# Mutating an antibody against ribosomal protein bL12

The target is large ribosomal subunit protein bL12 from Bifidobacterium longum subsp. infantis.

Target sequence: MAKYTNDELLEAFGEMTLVELSEFVKAFEEKFDVEAAAPVAAVAAVAGAAAPAEEEKDEFDVILSAVGDKKIQVIKAVRAITSLGLAEAKALVDGAPKAVLEKAKKEDAEKAKAQLEEAGASVELK

Starting antibody Fv, numbered sequentially along each chain: VH: QVQLVQSGAEVKKPGASVKVSCKAFGYTFTDFNIHWVRQAPGQGLEWVGWINPYINRINYAQKFQGRVTMTRDTSISTAYMELSRLRSDDTAVYYCARFDHDYNVFDIWGQGTMVTVSS VL: DIQMTQSPSSVSASVGDRVTIACRASESHENPPNWYQQRPGKAPQLLIYAASTLESGVPSRFSGSGSGTDFTLTINSLQPEDFATYYCQQNHEATFTFGGGTKLEIK

Computed backbone of the complex, before any changes:
């Protein structure tokens, strides 16, 4: 595997015209079967900035969007997350889509989402 | 082997704050909620609140909302309860307890921490 | 909030007696109560969970029963080590409530 430093690659790209760089980006996307996303700030500047990107949220609701095939495991995860009793947790799961947590910090919401997904649920952070 | 060990007794003046620690041994700290329960001298048990140490989620009894803060440090398997604006009727033994949600029980209790509030 | 009313607040009894302690919840819920024993100067210990299931190591002279809002703890043939305070406990909507306690004293 060839090793190039980031500085070496940047030097090479700096010698390209904008047209050449655009063509390289398309070739890169085709070779690796990916789509490069433009930076939000750069896209906004070029497009004349229709609306600025909203500030990233620091609190999320953890929404149980679908229960999946392992309902009992999802109920167990909901109990661990919420400290609800069995009947209350079952009612929450039966009422999906429904919030399991509200106004959780990003890191904590992601942990709760992972715990629910490991149990087989589909989860959205909103 | 499985145990909760609490910090030592505290004497405080009215208006001060107290922070009690609860260190977990012999189990995975983040797998269980930690509850705080207090008992004034000669009185019954009073639930203060809980913390989920994995997702850092908290629920306080209404009576203590605004005066209690529950935190944890997962790197040292320790939960904390801080009670502010102390008054003489906050004099109590403060227990931490592990809650097992599968059985819906408090299965392991700390030894208790006496907090005395006097002028 | 669920309130748990325990009665009596205290009872005097002799070794060998049968004692019954009552616990009433203000509302009926599917989370049956637990019972805890607290000896003087000690932390509480789980005695019975889910209204009637004995914790491991608890002597068979202890039993729990009840349903709906009314629950009892019964101690058959009291032993010296049973003189303690007993608490029922229940939770609903992630909040937790203890009964006021029943102090069991030697007559």
């Amino acid at each position: 595997m060839a090793k190039y430093t980031n500085d070496e690659l940047l030097e090479a790209f700096g010698e390209m015209t904008l047209v050449e760089l655009s063509e390289f980006v398309k070739a890169f996307e085709e070779k690796f079967d990916v789509e490069a996303a433009a930076p939000v700030a750069a896209v906004a500047a070029v497009a004349g900035a229709a609306a600025p990107a909203e500030e990233e949220k620091d609190e999320f609701d953890v929404i149980l969007s679908a229960v999946g095939d392992k309902k009992i495991q999802v109920i167990k995860a909901v109990r661990a997350i919420t400290s609800l009793g069995l009947a209350e947790a079952k009612a929450l799961v039966d009422g999906a889509p429904k919030a399991v947590l509200e106004k959780a910090k990003k890191e904590d919401a992601e942990k709760a989402k992972a715990q629910l997904e490991e149990a087989g649920a589909s989860v959205e952070l909103k | 082997q499985v145990q909760l060990v609490q910090s030592g007794a505290e004497v405080k003046k009215p208006g001060a704050s107290v922070k009690v620690s609860c260190k977990a041994f012999g189990y995975t700290f983040t797998d269980f909620n930690i509850h705080w329960v207090r008992q004034a001298p000669g009185q019954g048990l009073e639930w203060v609140g809980w913390i989920n140490p994995y997702i850092n989620r908290i629920n306080y009894a209404q009576k203590f909302q605004g005066r209690v803060t529950m935190t944890r440090d997962t790197s040292i398997s320790t939960a904390y309860m801080e009670l502010s604006r102390l008054r003489s009727d906050d004099t109590a033994v403060y227990y931490c307890a592990r809650f097992d949600h599968d059985y819906n029980v408090f299965d392991i209790w700390g030894q208790g921490t006496m907090v005395t509030v006097s002028s | 909030d669920i309130q748990m009313t325990q009665s009596p607040s205290s009872v005097s009894a002799s070794v060998g007696d049968r004692v019954t302690i009552a616990c009433r919840a203000s509302e009926s819920h599917e989370n049956p109560p637990n019972w805890y024993q607290q000896r003087p100067g000690k932390a509480p210990q789980l005695l019975i969970y889910a209204a009637s299931t004995l914790e491991s190591g608890v002597p068979s002279r202890f039993s729990g029963s009840g349903s709906g809002t009314d629950f009892t703890l019964t101690i058959n043939s009291l032993q010296p080590e049973d003189f303690a305070t007993y608490y029922c406990q229940q939770n609903h909507e992630a909040t937790f409530t203890f009964g006021g306690g029943t102090k069991l004293e030697i007559k």

All structures and binding outcomes here are computed, not measured.

Variant 1. Heavy R57->N / light H92->K is predicted to weaken binding. Heavy N57 still rests against target L101, but its hydrogen bond shifts from the backbone of target E102 to that of I81. Light K92 hardly reaches target E88, which loses hydrogen bonds from both light H92 and light N31. Those losses may outweigh a new bond between heavy N56 and target D108.

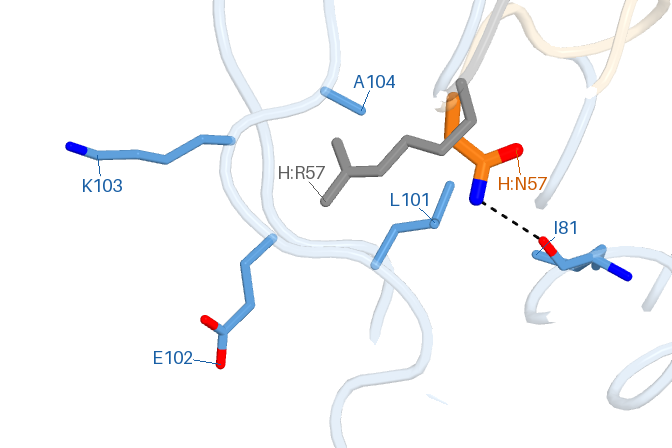
Heavy R57->N near target I81, L101 and E102, with the old side chain gray, the new one orange and target residues blue. Here and below, any dashes link polar atoms that lie close in one sampled model; only those that persist from model to model count as bonds in the text.

Variant 2. Light E93->G is far inferior by the score, and no reliable complex emerges. Light E93 bonded to target E88 through its backbone, which glycine also has, so the trouble may be added flexibility in the loop.

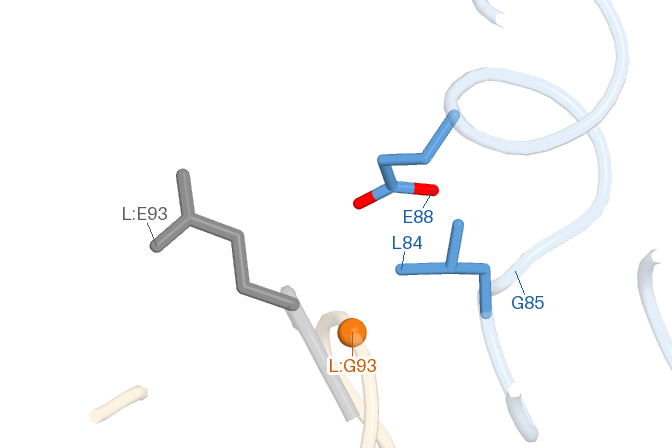
Light E93->G beside target L84, G85 and E88.

Variant 3. Heavy N33->Y / heavy W50->Y is expected to be a much weaker binder. Heavy N33 had hydrogen-bonded to target S83, while heavy W50 lay against target T82 and S83. The antibody's placement is now uncertain, and neither tyrosine can be blamed alone.

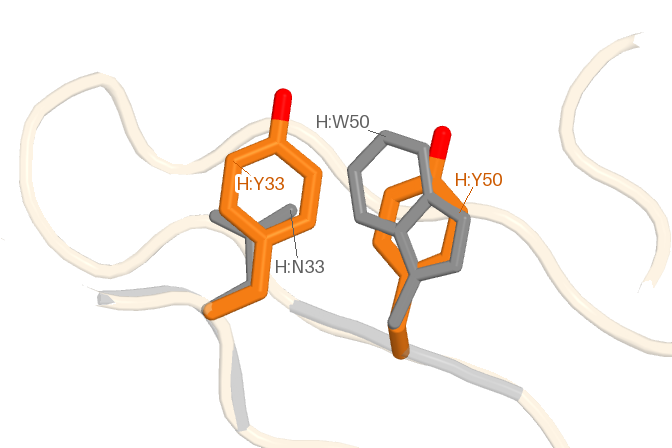
Heavy N33->Y / heavy W50->Y, with the earlier binder overlaid on the new pose.

Variant 4. Heavy Y54->W is predicted to strengthen binding and replaces the starting design as the running best. Both residues lie against target K111 and hydrogen-bond to it through their backbone, so the contacts do not explain the gain. The broader ring may cover the lysine's hydrocarbon stem better.

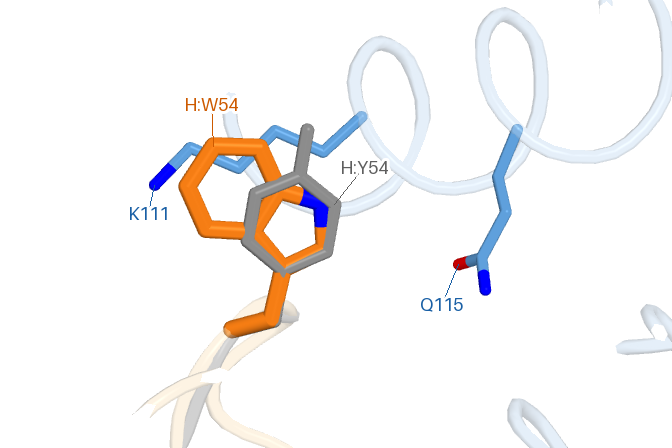
Heavy Y54->W next to target K111 and Q115.

Variant 5. Heavy N33->F / heavy R57->N is superior by the score, and both mutations carry forward. Heavy F33 trades a hydrogen bond to target S83 for packing along target A80, I81, T82 and S83, where a helix runs into a loop. Heavy N57 bonds to the target I81 backbone, as in variant 1. The ring's wider coverage plausibly helps, though it is not tested alone.

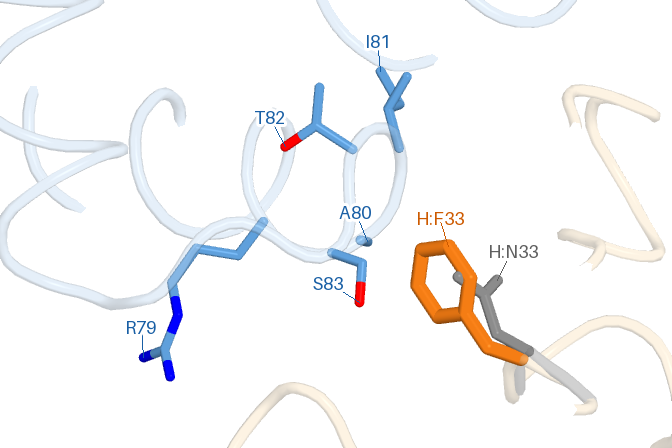
Heavy N33->F along target R79 to S83, with the earlier binder overlaid on the new pose.

Variant 6. Heavy F33->L / light E93->Y leaves predicted binding about the same, so the running best stands. The leucine packs only against target S83, while light Y93 keeps the backbone bond to target E88 and adds packing on target L84 and E88. Light H92 loses its bond to that glutamate. The gains and losses may cancel.

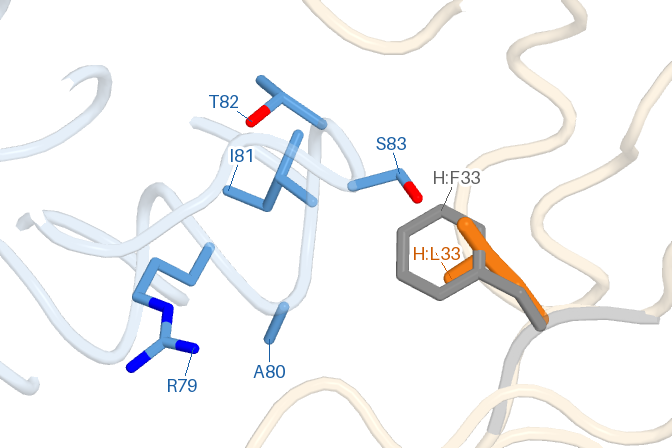
Heavy F33->L beside target A80, I81, T82 and S83.

Variant 7. Heavy F33->D / heavy N52->F is predicted to diminish binding sharply. Heavy D33 hydrogen-bonds to target S83 but gives up the ring's packing. Heavy F52 touches target A80 and I81, yet cannot make the asparagine's hydrogen bonds to their backbone. Polar and aromatic groups apparently cannot trade places here.

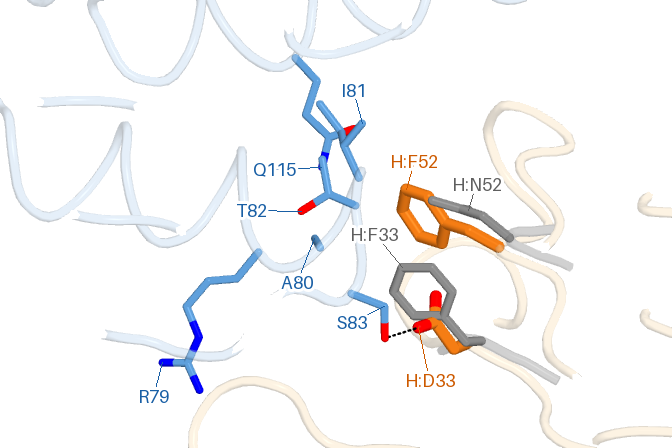
Heavy F33->D / heavy N52->F with target R79 to S83 and Q115.

Variant 8. Heavy N52->D / heavy W54->D / heavy H101->Y / light F96->Y is far inferior by the score. The original heavy residues held target R79, A80, I81 and K111, while light F96 only grazed target S83. With so many changes and no trustworthy new structure, this variant cannot reveal the cause.

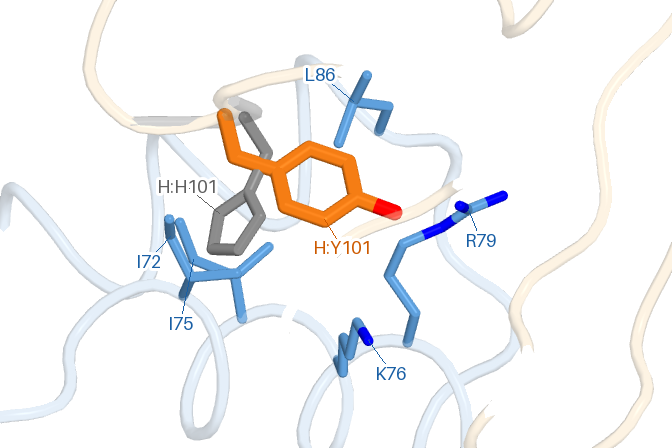
Heavy H101->Y near target K76, R79 and L86, with the earlier binder overlaid on the new pose.

Variant 9. Heavy D102->Y / heavy N104->L is about level by the score and is not kept. Both positions had only brushed the target. Now the backbone of heavy Y102 bonds to target R79 and heavy L104 leans on target G85, but heavy W54 loses its bond to target K111, perhaps offsetting them.

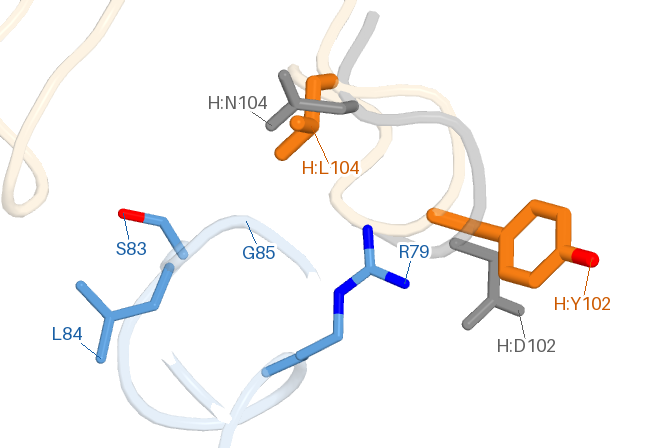
Heavy D102->Y / heavy N104->L around target R79, S83 and G85.

Variant 10. With heavy I55->K / heavy N56->K / heavy D102->Y / light E93->R, binding is predicted to weaken greatly, and no dependable binding mode is found. Heavy I55 had nestled against target K111 and A112. Every mutation makes the antibody more positive, so repulsion from target K111 and R79 is one possible cause.

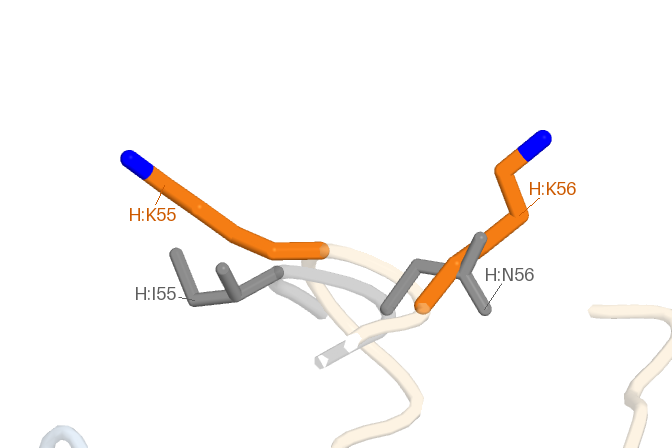
Heavy I55->K / heavy N56->K, with the earlier binder overlaid on the new pose.

Variant 11. Heavy W54->D / heavy H101->Y is expected to be a far weaker binder. Heavy D54 gains a salt bridge to target K111 and a hydrogen bond to target Q115, but loses the tryptophan's packing and backbone bond. Heavy Y101 keeps the histidine's contacts, which casts suspicion on the aspartate. A salt bridge competing with water may be a poor substitute for aromatic packing.

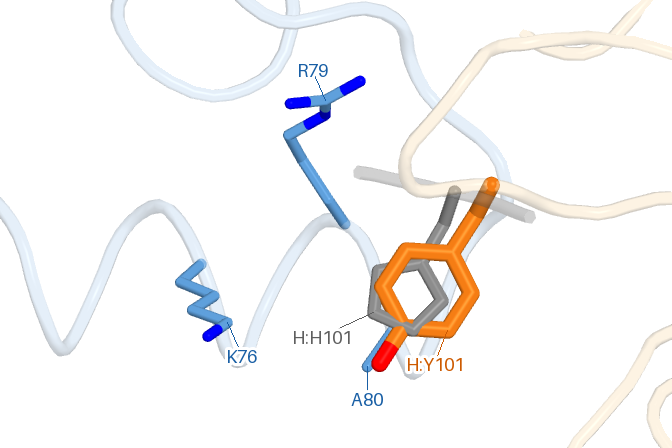
Heavy H101->Y beside target K76, R79 and A80.

Variant 12. Heavy I55->V / heavy N104->E is predicted to boost binding and becomes the running best. The smaller valine preserves packing against target K111 and A112. Where the asparagine made little contact, heavy E104 forms a salt bridge with target R79 and a hydrogen bond to the target L86 backbone. These new bonds are a likely explanation, although the valine may contribute.

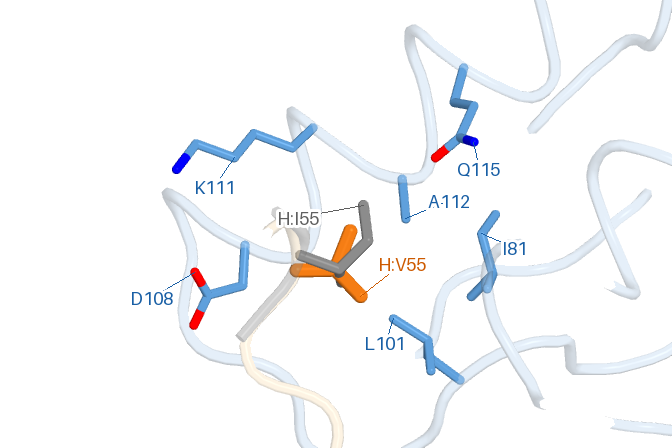
Heavy I55->V among target I81, L101, K111 and A112.

Variant 13. Heavy H101->Y / heavy Y103->L / heavy V105->Y / light N91->H is slightly superior by the score, and all four mutations are kept. Heavy Y101 meets target R79 and A80 as the histidine did, heavy positions 103 and 105 still make no lasting contact, and light H91 only skims the target. The benefit may be indirect, since heavy D102 gains a salt bridge with target R79 and heavy N56 a hydrogen bond to target D108.

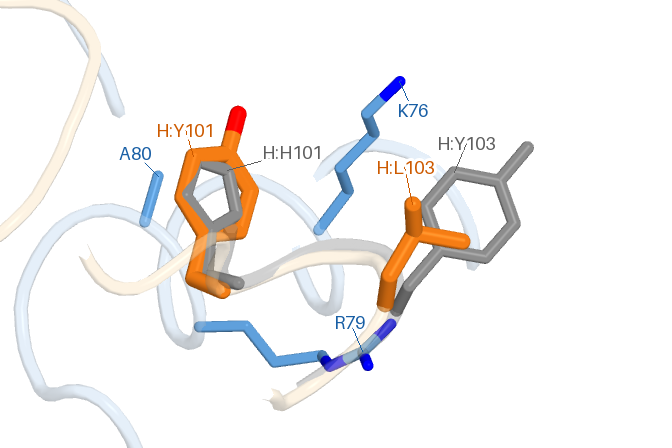
Heavy H101->Y / heavy Y103->L with target K76, R79 and A80.

Variant 14. Heavy W54->K is predicted to diminish binding. The packing and backbone bond to target K111 disappear, as does a salt bridge from heavy R72 to target D108. Lysine lacks a flat ring and brings a like charge toward target K111, and both probably count against it.

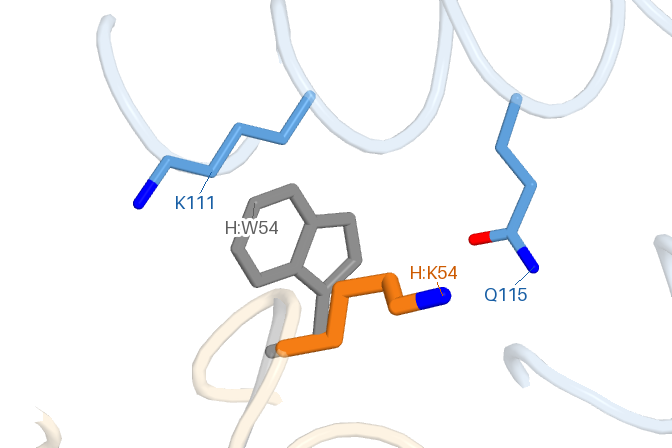
Heavy W54->K next to target K111 and Q115.

Variant 15. Heavy N52->W is far inferior by the score, with no convincing placement on the target. The asparagine had hydrogen-bonded to the backbone of target A80 and I81, and a bulky ring probably cannot reproduce that close polar fit.

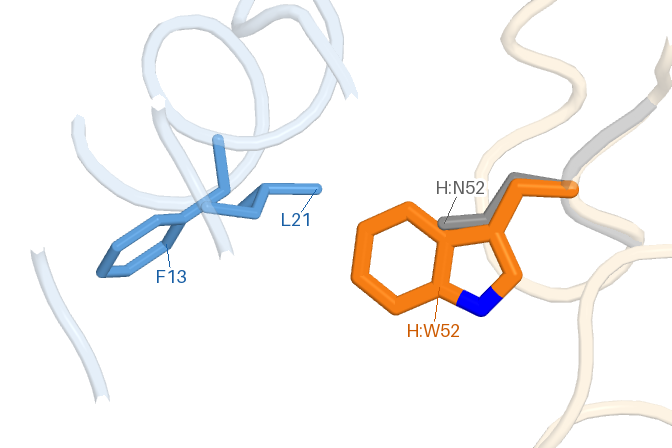
Heavy N52->W near target F13 and L21, with the earlier binder overlaid on the new pose.

Variant 16. Heavy N52->D is expected to be a much weaker binder, and its modelled complex is unreliable. Aspartate is about the size of asparagine but lacks the amide's hydrogen-bond donor. This suggests that the backbone carbonyls of target A80 and I81 need a donor and disfavor a negative charge.

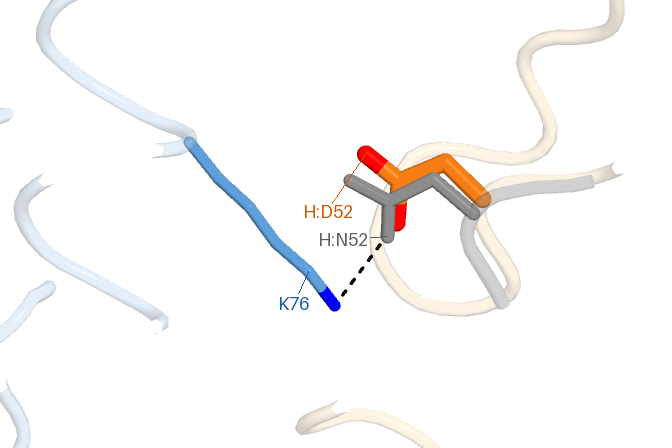
Heavy N52->D near target K76, with the earlier binder overlaid on the new pose.

The best design overall is variant 13, predicted to bind far more strongly than the start. It carries heavy N33->F / Y54->W / I55->V / R57->N / H101->Y / Y103->L / N104->E / V105->Y and light N91->H.

Final sequence: VH: QVQLVQSGAEVKKPGASVKVSCKAFGYTFTDFFIHWVRQAPGQGLEWVGWINPWVNNINYAQKFQGRVTMTRDTSISTAYMELSRLRSDDTAVYYCARFDYDLEYFDIWGQGTMVTVSS VL: DIQMTQSPSSVSASVGDRVTIACRASESHENPPNWYQQRPGKAPQLLIYAASTLESGVPSRFSGSGSGTDFTLTINSLQPEDFATYYCQQHHEATFTFGGGTKLEIK

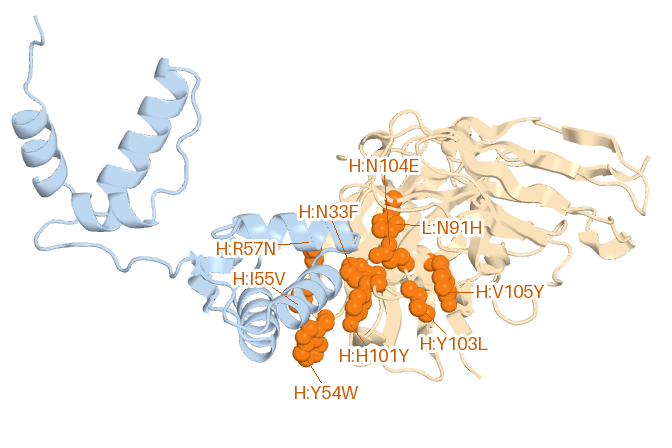
The final complex, with the target pale blue, the binder pale orange and side chains that differ from the start as orange spheres.

The predictions favor a binder that grips target A80 to S83 with aromatic rings at heavy 33 and 50 and an asparagine at heavy 52. Target K111 is best matched by tryptophan at heavy 54, with a hydrophobic neighbor at heavy 55. Acidic side chains at heavy 102 and 104 pair with target R79, while histidine or tyrosine at heavy 101 rests against it. Light N31, light H92 and the backbone of light 93 supply hydrogen bonds to target E88.

Single mutations give the clearest warnings: the predictions disfavor tryptophan or aspartate at heavy 52, lysine at heavy 54 and glycine at light 93. Combined mutations suggest, less firmly, avoiding aspartate at heavy 33 or 54 and added positive charge near target K111.